The binder covers a largely helical patch of RimI, the ribosomal protein S18 acetylase from Pseudomonadota. One target helix crosses the patch, flanked by the N-terminal segment, a strand, short loops and the end of another helix.

Target sequence: MNTDTIIRPMNADDYDAVFTLLRQLPGVALRSADTPDAFRRYLERNPGLSLVALRNGRLAGCLMAGHDGRRGYLQHLAVDPAQQRAGLGSALVAQCVASLQALDIVKCHVDVFKENAAGAAFWNRHGWMQRHDIDRYSFISNDDRNA

Starting design, a 94-residue minibinder: GNYQAVSIAIQQARVVAQSKNERERQGARNILGRLKDTKKKIDALDASGNATDDDLEDVRLELIAEYLYIPVFGKKIKDPEFQRKLAELKKQLQ

Backbone model:
Amino acid sequence: MNTDTIIRPMNADDYDAVFTLLRQLPGVALRSADTPDAFRRYLERNPGLSLVALRNGRLAGCLMAGHDGRRGYLQHLAVDPAQQRAGLGSALVAQCVASLQALDIVKCHVDVFKENAAGAAFWNRHGWMQRHDIDRYSFISNDDRNA
Amino acid sequence: GNYQAVSIAIQQARVVAQSKNERERQGARNILGRLKDTKKKIDALDASGNATDDDLEDVRLELIAEYLYIPVFGKKIKDPEFQRKLAELKKQLQ
């Protein structure tokens, strides 16, 4: 009967719709790693892990994900504010985690800005554990201020 | 329906909550909390008599997420009814 929402693998042709959505949302930082070419490279390296949610043929949400063979990494989880359905973000994350588990990647990480209380609440509700025992250090090997 | 789907998931999450593995028990408790919230939503929609197609879609998406998470936190779920319902719910997303 009602199958309004479809979740499928993200592909390179989704770039414009995905990044239009991401630019609308607080708590999402877009970097030089988010150019069309970098996006395509990311998807090719991590086939089937990044997802889009479509409602009536239009983008309603997205999630980008990859792994390094040991751990999964999720970023750019977004749900269209005009289509904030209660389970959409949950379904995207659940499907992604299941796909990673099928690859024997049983642990994954997400970064949440400290000011993003709504994001923190989402991950906590879904059983993700905030880490208090590590600091993240970053190195940028060129002068790209938007790395 | 949705009552049957949520009841099957609660039953399986309760089985995982009896696991000797603490990580599995913690996952099951989280899922049970979410399933109880989903059941409350289903009950409220029934009581209102005004459930829209959008309301029912929201419940379905929550159930799919909950169904996908149960085997992630625990042992492979072998219950045929659960597996059949999981397959039905996943098919609706494609």
């Amino acid at each position: 009967m009602n199958t309004d929402t479809i979740i499928r693998p993200m592909n390179a042709d989704d770039y414009d719709a995905v990044f239009t959505l991401l630019r609308q949302l607080p708590g999402v930082a877009l970097r030089s790693a988010d150019t069309p070419d970098a996006f395509r490279r990311y998807l090719e390296r991590n086939p089937g892990l990044s997802l889009v949610a479509l409602r009536n043929g239009r983008l309603a949400g997205c999630l980008m994900a990859g792994h390094d063979g040991r751990r999964g990494y999720l970023q750019h989880l977004a749900v269209d504010p005009a289509q904030q359905r209660a389970g959409l973000g949950s379904a995207l994350v659940a499907q992604c985690v299941a796909s990673l588990q099928a690859l024997d990647i049983v642990k994954c990480h997400v970064d949440v800005f400290k000011e993003n209380a709504a994001g923190a609440a989402f991950w906590n509700r879904h059983g993700w554990m905030q880490r208090h025992d590590i600091d993240r250090y970053s190195f940028i090997s060129n002068d790209d201020r938007n790395a | 329906g949705n009552y049957q789907a949520v009841s099957i998931a609660i039953q399986q999450a309760r089985v995982v909550a009896q696991s000797k593995n603490e990580r599995e028990r913690q996952g099951a408790r989280n899922i049970l909390g979410r399933l109880k919230d989903t059941k409350k939503k289903i009950d409220a929609l029934d009581a209102s008599g005004n459930a829209t197609d959008d309301d029912l879609e929201d419940v379905r998406l929550e159930l799919i997420a909950e169904y996908l998470y149960i085997p992630v936190f625990g042992k492979k779920i072998k219950d045929p009814e659960f597996q059949r319902k999981l397959a039905e719910l996943k098919k609706q997303l494609q």

All structures and binding outcomes here are computed, and none has been checked by experiment. Each candidate makes substitutions in the binder and is compared with the working design, the best so far, which changes only when a candidate beats it.

The first candidate is N30S+L61T+L93V, and predicted binding is much weaker. Binder N30 had hydrogen-bonded to the backbone of target R125, L61 had rested against target T5, G87 and L88, and L93 against target I7. All three side chains get shorter and may no longer reach, but the model finds no reliable binding arrangement in which to check.

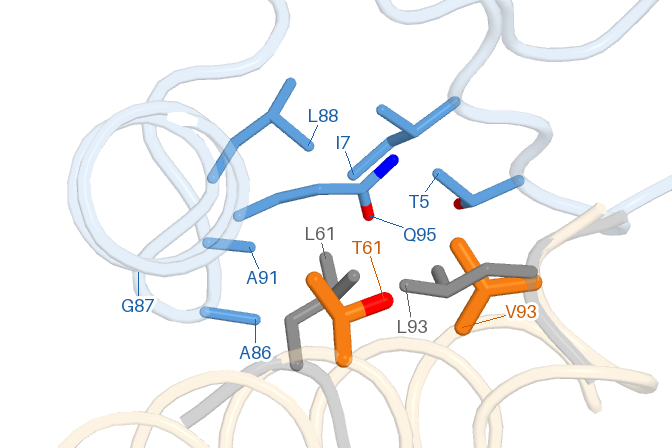
L61T and L93V near target T5, I7, G87 and L88, with old side chains in gray, new ones in orange and target residues in blue. Only one of the repeated predictions is pictured each time, with dashes for its possible hydrogen bonds; only those that persist from model to model count as bonds in the text.

R34H+D53L is strongly disfavored by the calculation, leaving the binder's placement uncertain. Binder R34 had lain against target H126, which the shorter, stiffer histidine may be unable to do. Binder D53 only grazed target N2, so its contacts explain little.

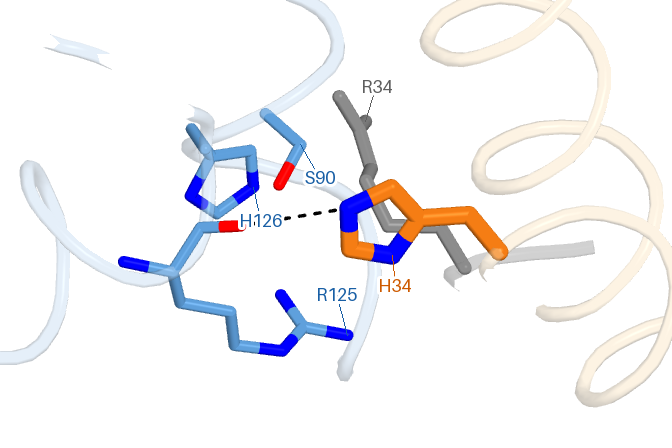
R34H beside target S90, R125 and H126.

With D37E+E62D, the modelled interaction gets weaker and no dependable complex emerges. Both substitutions keep their charge but change their reach. Lengthening binder D37 could misalign its salt bridge with target R125, while shortening E62 could withdraw it from target A86.

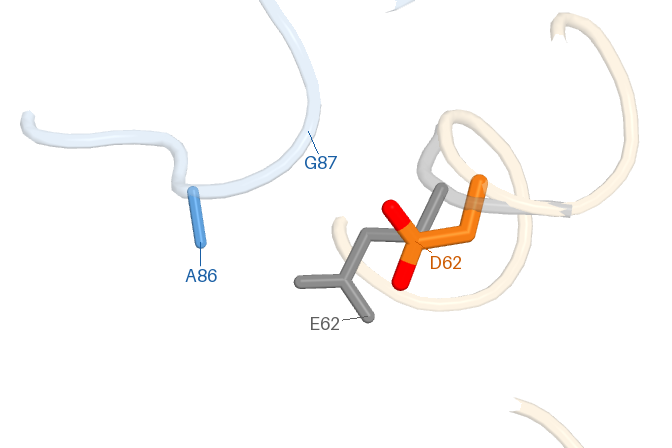
E62D beside target A86 and G87.

N30K+L61M+L93N is far inferior by the score, with no clear binding geometry. Lysine replaces the binder's hydrogen-bond partner for target R125 and may bring like charges together. Flexible methionine and polar asparagine may also fit less well than the leucines that met target T5, G87, L88 and I7.

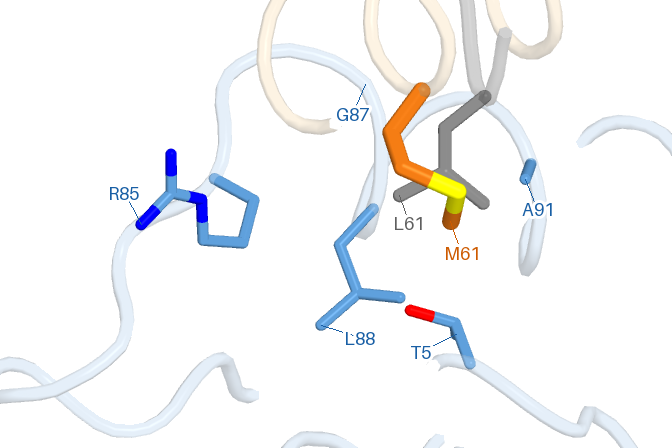
L61M, laid onto the earlier design's pose, near target T5, G87, L88 and A91.

D58G+A65I is predicted to be very damaging, and the binder cannot be placed with confidence. Glycine removes the salt bridge from binder D58 to target R85 and tends to destabilize helices. Binder A65 sat against target S90, where a branched isoleucine may not fit.

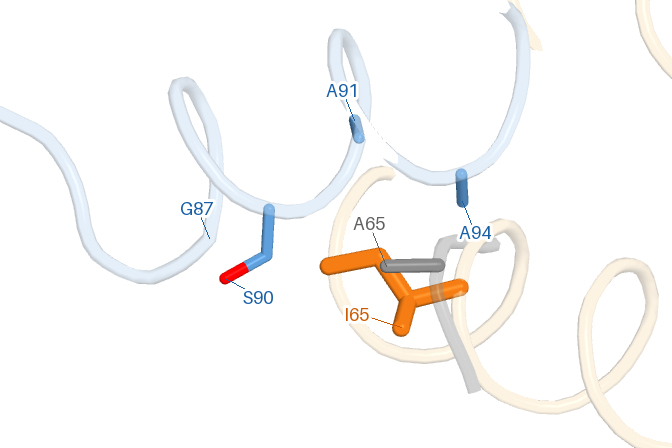
A65I facing target G87, S90, A91 and A94.

For L68R+L93Y, predicted binding is far weaker. Binder L68 had covered target A94 and Q95, a spot with no acid to pair with arginine, and tyrosine adds bulk where L93 met target I7. Either could be responsible, as there is no trustworthy complex to inspect.

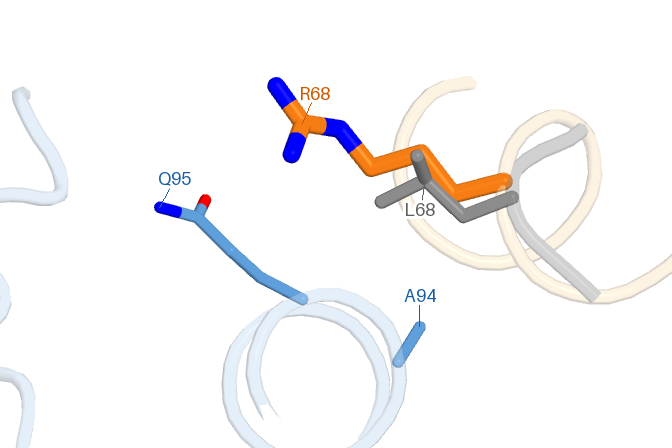
L68R next to target A94 and Q95.

The calculation heavily disfavors R60Y+Y69F and settles on no convincing arrangement. Binder R60 only brushed target N2, T3 and T5, while Y69 touched target A94 and keeps its ring as phenylalanine. These contacts do not explain so large a loss.

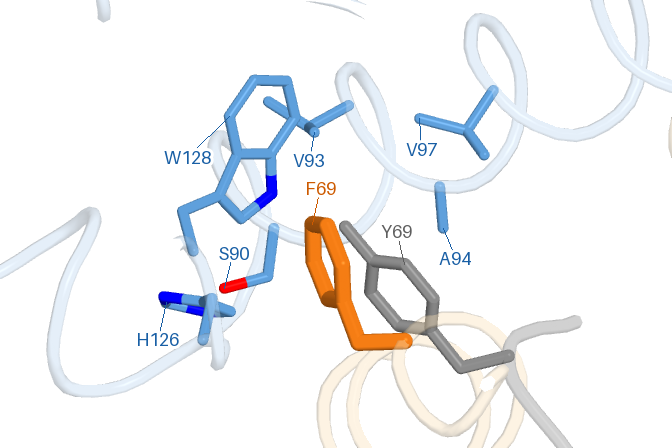
Y69F near target V93, A94, V97 and H126.

Q11E+E62L is predicted to be advantageous and becomes the working design. Binder position 11 makes no lasting target contact before or after. At 62, glutamate touched target A86, whereas leucine touches both A86 and G87, suggesting that these small, uncharged residues suit a nonpolar cover. Elsewhere, binder R60 gains a hydrogen bond to the backbone of target T5, and L93 stops resting on target I7. The two substitutions' contributions cannot be separated.

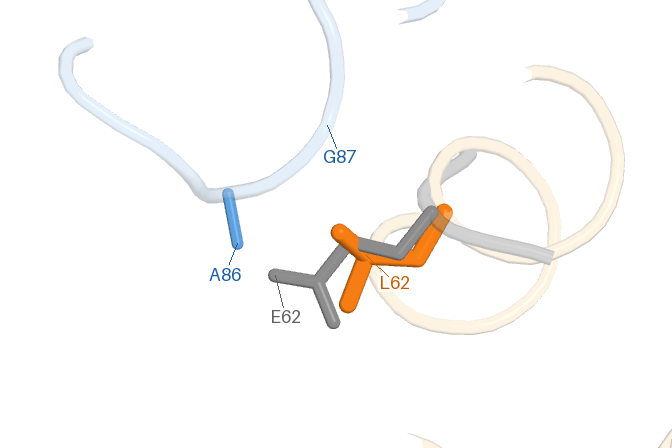
E62L against target A86 and G87.

D58I+A65L makes the modelled interaction much weaker, with no reliable placement. In the working design, binder D58 pairs with target R55 and R85, which isoleucine cannot do. Binder A65 fits against target S90 and A91, so leucine may hold the helices apart.

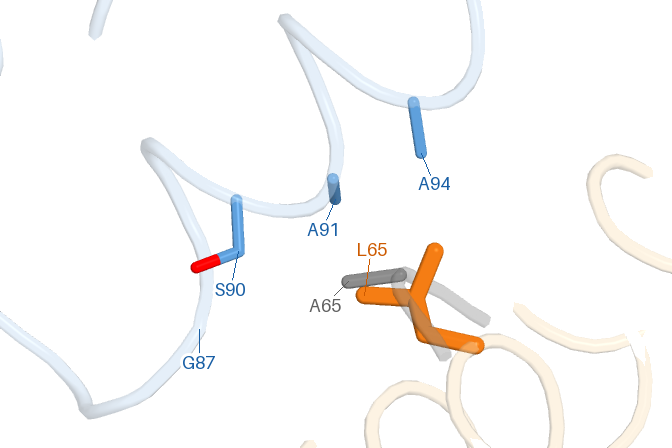
A65L facing target G87, S90, A91 and A94.

A65I+L68M+Y69L is markedly inferior by the score, and its binding geometry is unresolved. These binder positions form a continuous surface against target S90, A91, A94, Q95 and V97. Crowding at 65 is again plausible, but so is a poorer fit from reshaping 68 or removing the ring at 69.

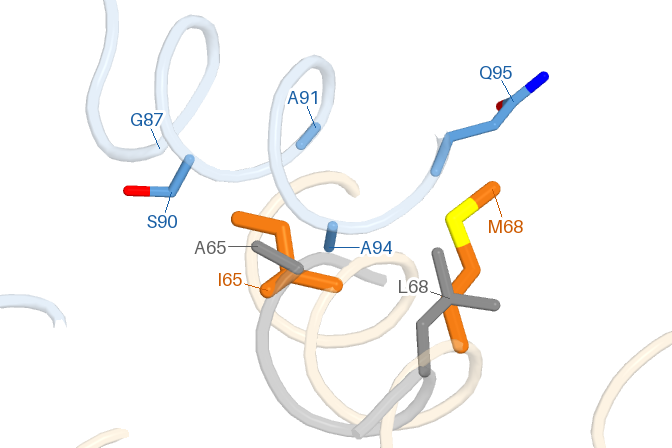
A65I and L68M along target S90, A91, A94 and Q95.

Predicted binding is also much weaker for E57D+D58E+R60N, which yields no credible complex. Binder E57 had hydrogen-bonded to target T5, including its backbone, and R60 to that backbone as well. Shorter side chains may fall short, while lengthening D58 may disturb its pairing with target R55 and R85.

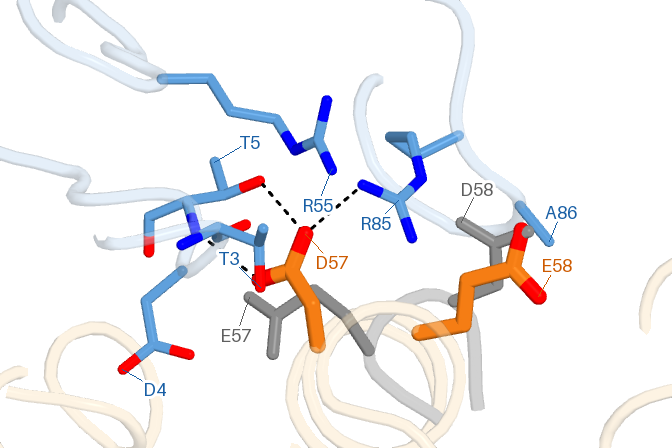
E57D and D58E near target D4, T5, R55 and R85.

R60T+L61T+L62R is predicted to be severely damaging, leaving the docking in doubt. It removes binder R60's bond to target T5 and both leucines covering target A86, G87 and L88. Polar and charged replacements are probably a poor match for this small nonpolar surface.

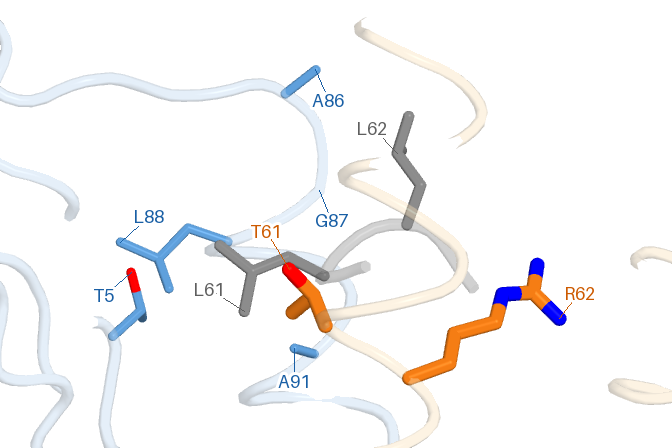
L61T and L62R near target T5, A86, G87 and L88.

L62F+K75R is strongly favored by the calculation and is carried forward as the working design. Phenylalanine keeps leucine's contacts with target A86 and G87 and extends to S90, as a broad ring might on a shallow surface. Arginine keeps lysine's salt bridge with target D104 and also leans on Q101. Binder D58 exchanges its salt bridge with target R85 for a hydrogen bond to the G87 backbone, and R60 loses its bond to target T5. Either substitution may contribute to the gain.

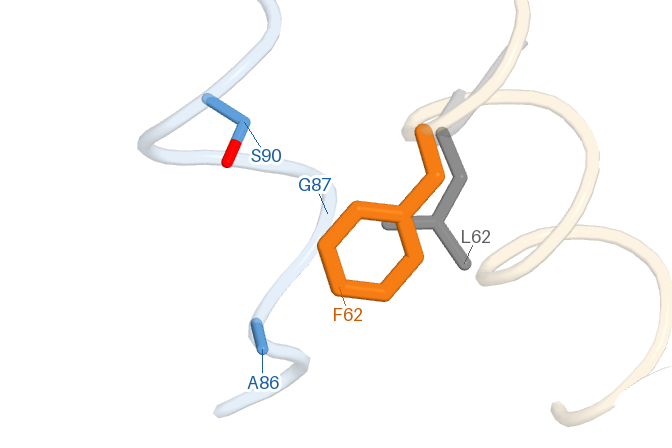
L62F against target A86, G87 and S90.

With N21S+R75K, the modelled interaction gets much weaker. Binder position 21, in a loop, stays out of steady contact with the target. Lysine at 75 loses the salt bridge with target D104 and only skims Q101. Binder F62 also leaves target S90, and D58 loses its bond to target G87, suggesting a wider shift that could stem from either substitution.

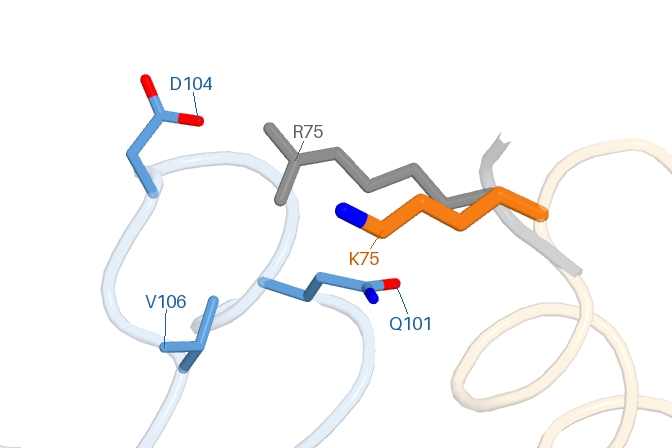
R75K near target Q101, D104 and V106.

I64V+P71R+R75K is superior by the score and becomes the working design. Valine at 64 gives up a faint contact with target A91, and position 71 only grazes target Q101 as either proline or arginine. Lysine at 75 rests on Q101 without the D104 salt bridge. The contacts do not explain the gain, though removing proline may steady the binder's helix. Since R75K appears in both a loss and a gain, its effect cannot be judged apart from the accompanying substitutions.

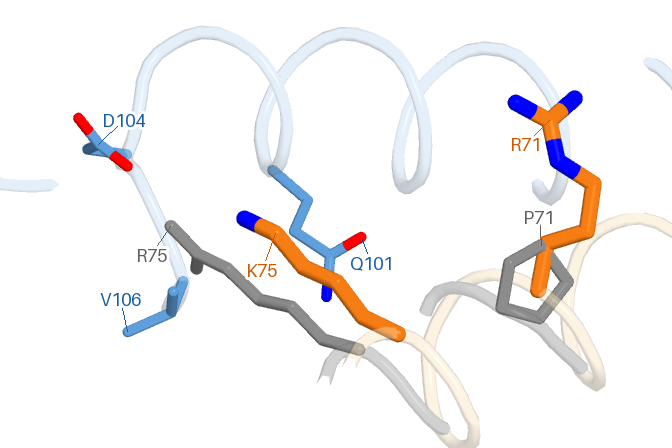
R75K and P71R near target Q101, D104 and V106.

This candidate is the best overall. It differs from the start by Q11E+E62F+I64V+P71R, with position 75 back to lysine. Its interface is modelled with confidence, and predicted binding is much stronger than at the start.

Final design: GNYQAVSIAIEQARVVAQSKNERERQGARNILGRLKDTKKKIDALDASGNATDDDLEDVRLFLVAEYLYIRVFGKKIKDPEFQRKLAELKKQLQ

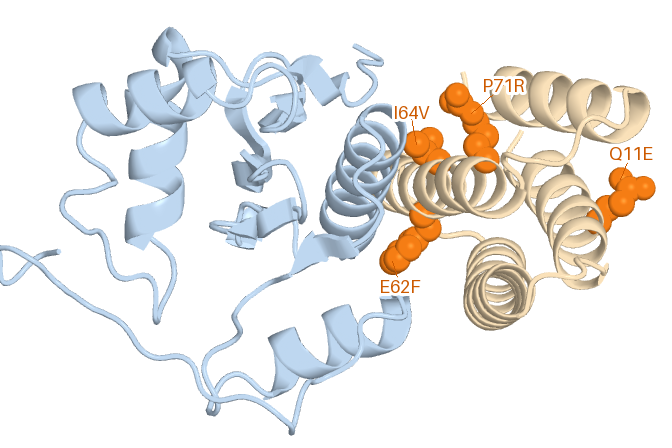
The whole final complex, with the target in pale blue, the binder in pale orange and side chains that differ from the start as orange spheres.

For this target, the predictions favor a close-fitting, mostly nonpolar face on the binder's third helix. Binder L61 covers target T5, G87, L88 and A91, and a large hydrophobic residue at 62, here phenylalanine, covers A86, G87 and S90. A small A65 sits against target S90, L68 and Y69 meet target A94, and V72 reaches target V97, A98 and Q101.

Polar contacts surround this face. Binder R34 and D37 engage target R125, binder D55 pairs with target R85, E57 hydrogen-bonds to target T5, and D58 to the backbone of target G87. Binder K75 rests on target Q101, and a salt bridge to D104 appears dispensable.

The predictions argue against bulk at 65, charge at 62, replacing the leucines at 61 and 68, and altering the reach of the acids at 37, 57 and 58. Because every candidate combines substitutions, these preferences are inferences from the pattern rather than isolated effects.